# Substitutions in a minibinder against a DUF4468 protein

The binder covered two neighbouring stretches on the DUF4468 domain-containing protein of *Paraferrimonas sedimenticola*: a strand leading into a helix, and a loop running into another helix. All structures and effects on binding described here were computed, and none was measured.

Target sequence: MILLSSKLFAGVEVVKPELETLAPDEGYAVLWVEMYGALPESMRLSADEAFQSGYSMKGIVGGANLHIVKLEQGRYYWKEVRGNSRIRFRIYEDFFSLNVQSGTLNYGGHVSITLNPRNLTGGSTFVNRSSQIYQELNKCCADFLDKYPLVYSGQGTDPYLETFWRANKTAESSSKSPAAPEVEGNQHE

Starting binder sequence: MEDSLEMRAERRDDGDKANLDVTIYIRRDGRPMRLRYEFPNVPRALAPQLLAALERQAREEFGVQ

In the starting model, the binder's third strand lay along target Val127 to Gln132, and its helix covered the region from target Gly156 to Thr163. Each mutant was compared with the parent sequence, meaning the best design up to that point. Below, residues numbered up to 65 are the binder's, and higher numbers are the target's.

## Tyrosine 37 to phenylalanine and glutamate 61 to isoleucine

Tyr37 rested against target Asn128 and Thr157 and hydrogen-bonded to the Thr157 backbone, while Glu61 touched Gly156 and Thr157. Replacing both was predicted to be severely damaging, and the binder could no longer be placed reliably. Phenylalanine lacks the hydroxyl needed for that hydrogen bond, though this mutant alone could not separate the two substitutions.

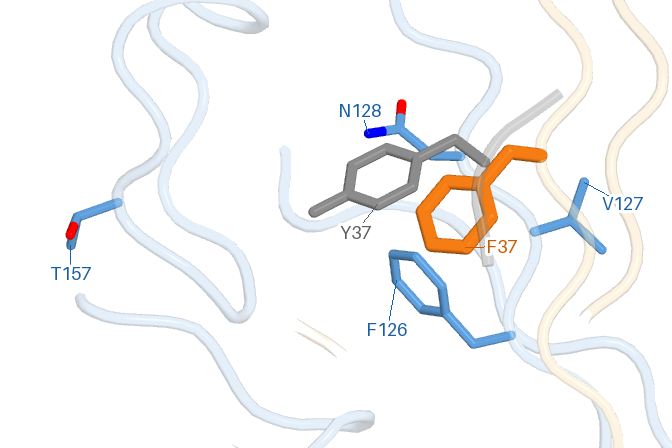
Tyrosine 37 (old side chain, gray) to phenylalanine (new, orange), with target Phe126, Val127, Asn128 and Thr157 in blue. Throughout, dashed lines are the polar contacts of just the one model drawn; the description keeps to bonds found in a majority of the models.

## Tyrosine 37 to lysine

Lysine replaced the ring that bridged target Asn128 and Thr157. This single substitution was predicted to be very damaging, leaving no dependable binding geometry. A flexible, charged chain probably reproduced neither the flat ring nor the position of its hydroxyl.

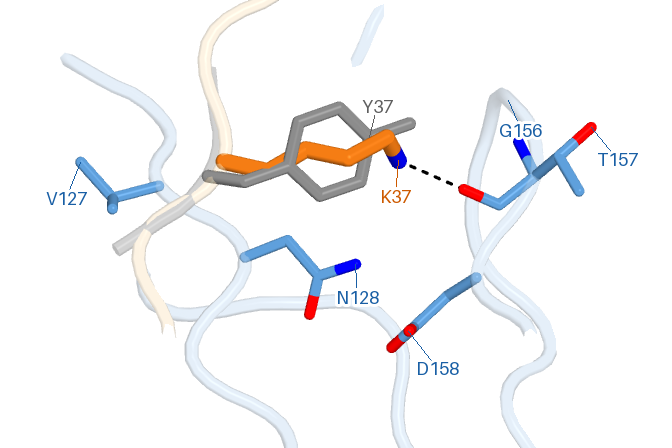
Tyrosine 37 to lysine, beside target Val127, Asn128 and Gly156 to Asp158.

## Tyrosine 37 to threonine and leucine 50 to tyrosine

Tyr37, with its bond to target Thr157, was changed along with Leu50, which lay on Pro159 and Tyr160. The prediction was of heavy damage, with the binder's position uncertain. Threonine was probably too short to reach the loop, and tyrosine may have crowded the helix contact.

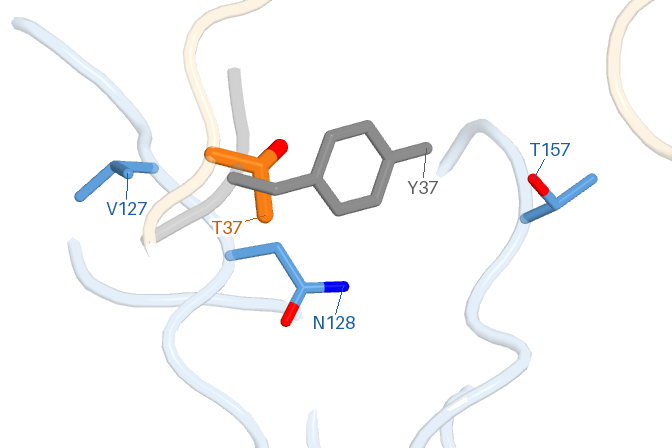
Tyrosine 37 to threonine, laid onto the earlier design's pose, with target Val127, Asn128 and Thr157.

## Alanine 58 to serine

Ala58, in the binder's helix, only grazed target Thr157. Serine was predicted to be advantageous and entered the parent sequence. It touched Thr157 just as lightly, so the contacts did not explain the gain.

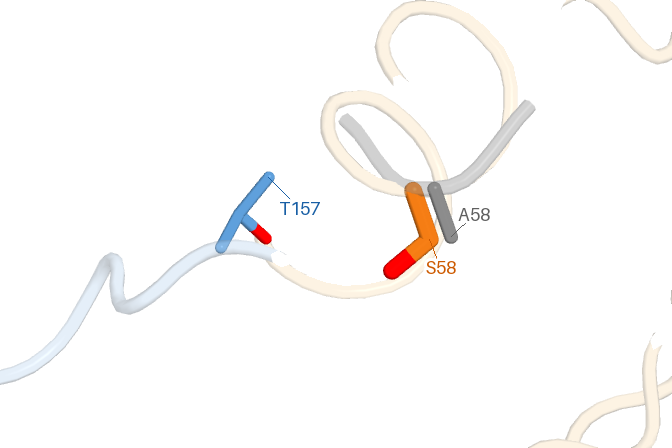
Alanine 58 to serine, next to target Thr157.

## Glutamate 61 to phenylalanine and phenylalanine 62 to tyrosine

Near the end of the helix, Glu61 now met target Thr157 and Phe62 met Gly156. The pair of substitutions was predicted to be tolerated, without benefit, and was not kept. Phe61 reached both loop residues and Tyr62 stayed on Gly156, suggesting that extra aromatic surface here added little.

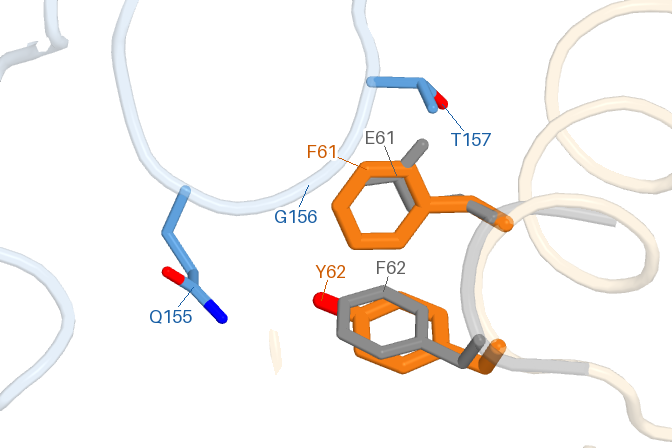
Glutamate 61 to phenylalanine and phenylalanine 62 to tyrosine, with target Gln155, Gly156 and Thr157.

## Leucine 35 to glutamate and glutamate 38 to leucine

On the third strand, Leu35 brushed target Gln155 and Gly156. Glu38 lay against Val127, formed a salt bridge with Arg129 and paired its backbone with Asn128. The mutant was predicted to be strongly damaging, and no trustworthy complex emerged. Leucine could not keep the salt bridge, and a new charge at position 35 may have added to the cost.

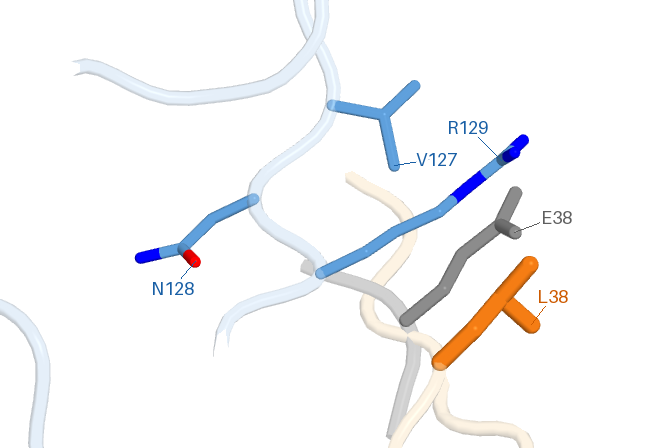
Glutamate 38 to leucine, with target Val127, Asn128 and Arg129.

## Glutamate 61 to isoleucine

Glu61, in contact with target Thr157, was changed on its own. Isoleucine was predicted to be neutral, and the parent sequence stood. Ile61 kept the contact, while binder Pro40 picked up one with Gln132. This pointed to the loss of Tyr37 as the likelier problem in the first mutant, although that mutant lacked Ser58.

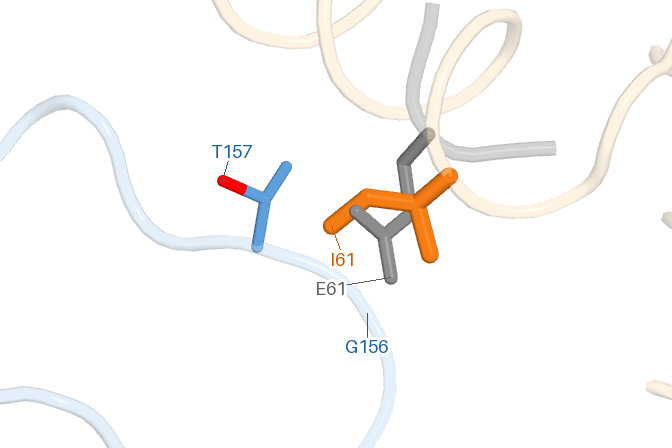
Glutamate 61 to isoleucine, near target Gly156 and Thr157.

## Tyrosine 37 to arginine

Arginine took the place of Tyr37, which still leaned on target Asn128 and bonded to the Thr157 backbone. Severe damage was predicted, with no clear placement of the binder. Arginine donates hydrogen bonds readily, so that ability alone seemed insufficient; its length or charge may not have suited the site.

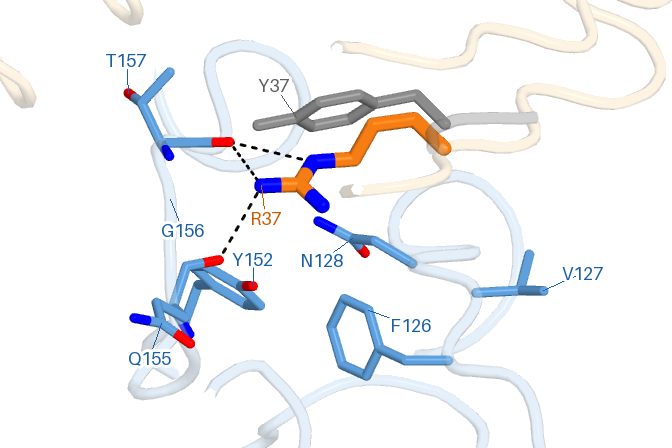
Tyrosine 37 to arginine, among target Phe126 to Asn128, Tyr152 and Gln155 to Thr157.

## Arginine 36 to tryptophan

Arg36 lay over target Val127 and shared a backbone hydrogen bond with Asn128. Tryptophan was predicted to be damaging. Both interactions survived, and binder Leu35 settled against Gln155, so the contacts offered no clear reason for the decline.

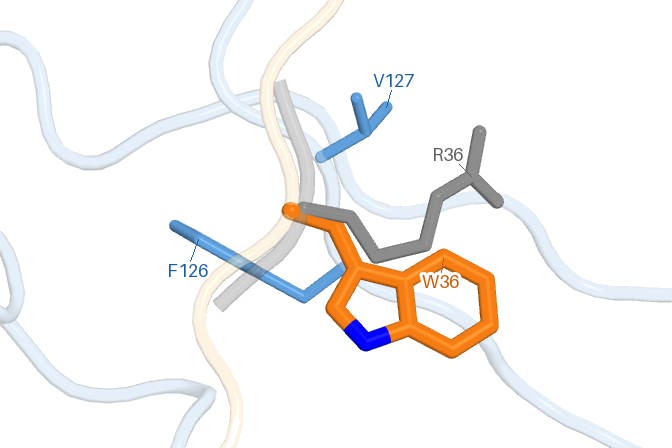
Arginine 36 to tryptophan, beside target Phe126 and Val127.

## Glutamate 38 to histidine and leucine 50 to phenylalanine

Glu38 supplied the salt bridge to target Arg129, and Leu50 covered Pro159 and Tyr160. Together these substitutions were predicted to be highly damaging, and the modelled arrangement became unreliable. The lost negative charge, the bulkier ring at position 50, or both could have been responsible.

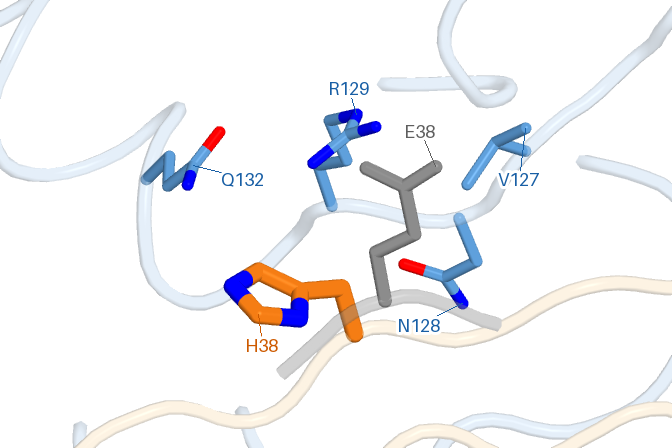
Glutamate 38 to histidine, with target Val127, Asn128, Arg129 and Gln132.

## Aspartate 13 to phenylalanine and phenylalanine 39 to tyrosine

Asp13, on the first strand, had no lasting contact with the target, whereas Phe39 sat against Tyr160. This mutant was predicted to be advantageous, and both substitutions were carried forward. Tyr39 kept the ring contact and added a hydrogen bond to target Asp158, whose carboxylate is a natural partner for a hydroxyl. That bond was a plausible source of the gain, but Phe13, though also without a steady contact, could not be ruled out.

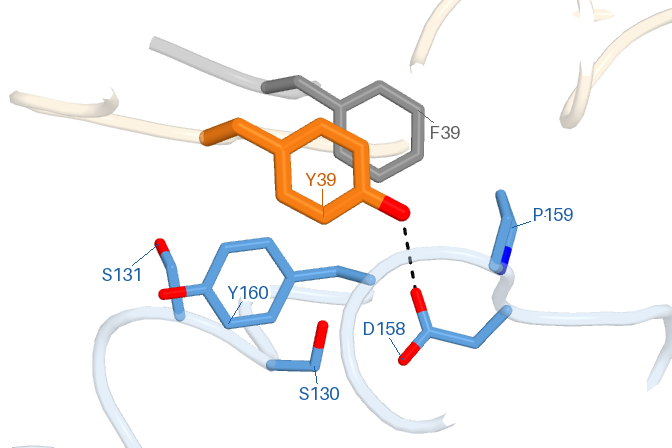
Phenylalanine 39 to tyrosine, with target Ser130, Ser131 and Asp158 to Tyr160.

## Arginine 36 to tyrosine

Tyrosine replaced the arginine lying along target Val127 and Asn128. It was predicted to be tolerated but was not adopted. The side-chain contact and backbone bond persisted, while binder Leu50 lost touch with Phe164. Since tyrosine was accommodated, aromatic character alone seemed unlikely to explain the tryptophan result.

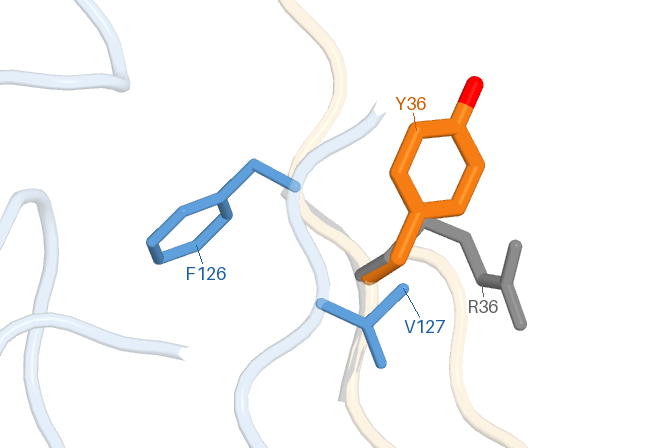
Arginine 36 to tyrosine, beside target Phe126 and Val127.

## Arginine 56 to asparagine

Arg56, in the helix, made no consistent contact with the target. The prediction for asparagine was neutral, leaving the parent sequence unchanged. Asn56 found no stable partner either, as expected of a position outside the interface.

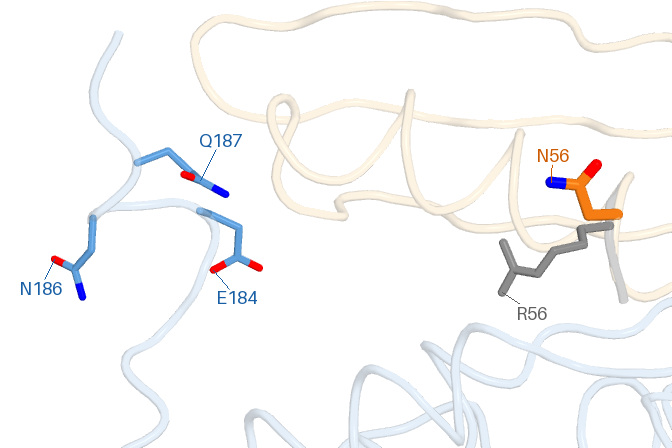
Arginine 56 to asparagine, with target Glu184, Asn186 and Gln187.

## Tyrosine 37 to histidine and glutamate 38 to threonine

These strand neighbours held the hydrogen bond to target Thr157 and the salt bridge to Arg129, respectively. Changing both was predicted to be damaging. His37 touched and hydrogen-bonded to Asn128, and Thr38 retained the Val127 contact and backbone pairing. The links to Thr157 and Arg129 were gone, however, and either loss may have outweighed the new bond.

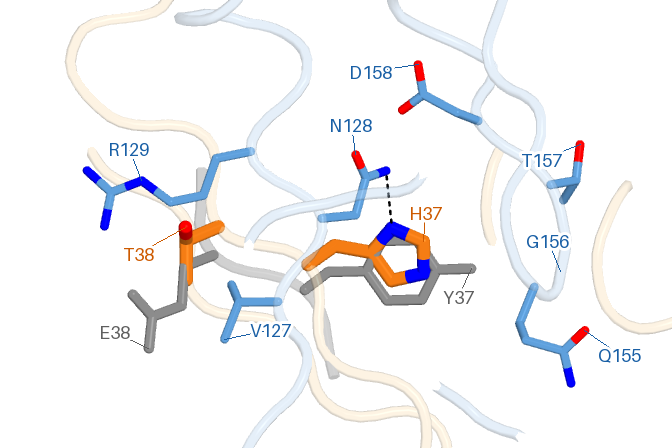
Tyrosine 37 to histidine and glutamate 38 to threonine, with target Val127 to Arg129 and Gln155 to Asp158.

## Proline 40 to alanine

Pro40, on the third strand, made only glancing contact with target Ser131 in this parent sequence. Alanine was predicted to be advantageous and was retained. Its backbone hydrogen-bonded to Ser131, and it rested against Gln132. Proline had made similar contacts in the starting design, so removing its rigid ring may have let the strand recover that fit.

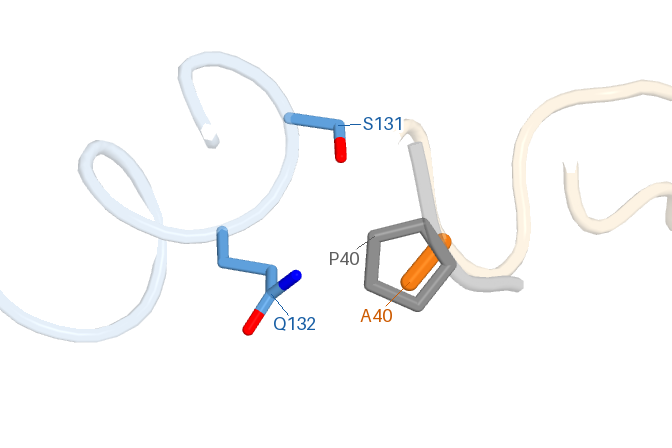
Proline 40 to alanine, next to target Ser131 and Gln132.

## Glutamate 61 to histidine

By this point Glu61 only skimmed target Gly156. Histidine was predicted to be tolerated, with no gain, and glutamate stayed. The ring made fuller contact with Gly156 and Thr157, but such contact appeared to matter little, as with phenylalanine and isoleucine.

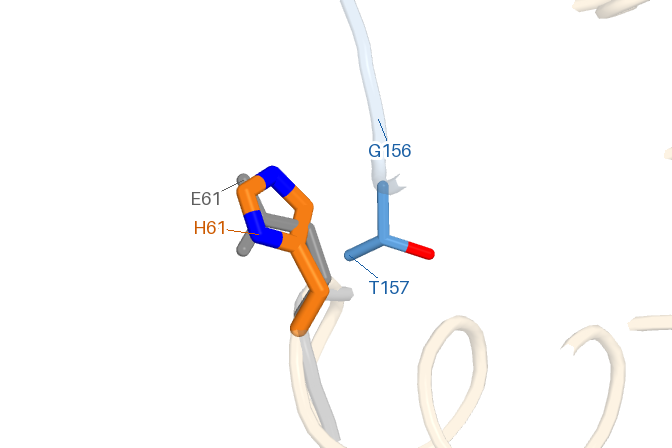
Glutamate 61 to histidine, near target Gly156 and Thr157.

## Aspartate 14 to arginine and glutamate 61 to histidine

Asp14, on the first strand, had no regular target partner, and Glu61 lay at the fringe of Gly156. The combination was predicted to be neutral and was not carried forward. His61 again met Gly156 and Thr157, while binder Gln57 lost a hydrogen bond to Thr157. Arg14 gained no steady contact, which probably explained why the charge reversal was accommodated.

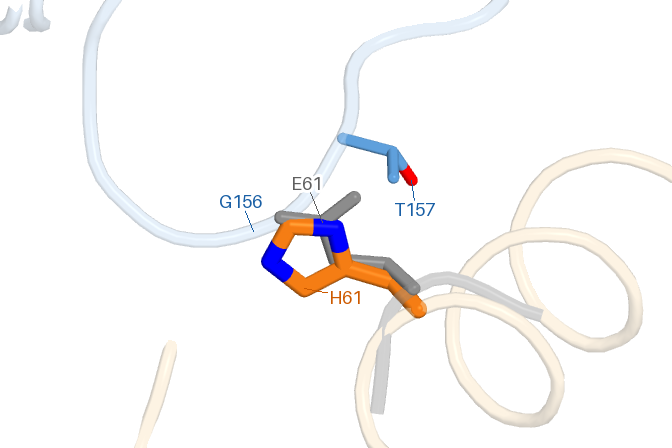
Glutamate 61 to histidine in the double mutant, with target Gly156 and Thr157.

## The resulting design

The best design arose with proline 40 to alanine, and also carried alanine 58 to serine, aspartate 13 to phenylalanine and phenylalanine 39 to tyrosine. It was predicted to be a large improvement on the start, with a confidently modelled interface.

Final binder sequence: MEDSLEMRAERRFDGDKANLDVTIYIRRDGRPMRLRYEYANVPRALAPQLLAALERQSREEFGVQ

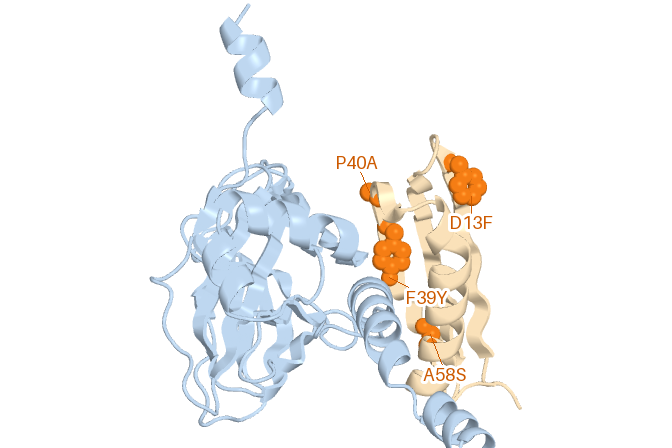
The whole final complex, with the target in pale blue, the binder in pale orange and side chains that differ from the start as orange spheres.

## What the target wanted from a binder

The predictions favored a binder strand paired with the backbone of target Asn128. Along it, they favored tyrosine at position 37 to reach the Thr157 backbone, glutamate at 38 opposite Arg129, tyrosine at 39 to meet Asp158 and Tyr160, and alanine at 40 beside Ser131 and Gln132. The evidence for positions 38 and 39 came only from double mutants. In the helix, nonpolar Leu50, Ala53 and Leu54 covered target Pro159, Gln57 bonded to Thr157, and serine was preferred to alanine at 58 for reasons that remained unclear.

The predictions argued against replacing Tyr37 or Glu38 and against tryptophan at 36. Aromatic rings at 50 and glutamate at 35 were also suspect, though each appeared only alongside the loss of Tyr37 or Glu38. Position 61 accepted varied side chains, but adding contact there brought no predicted gain in binding.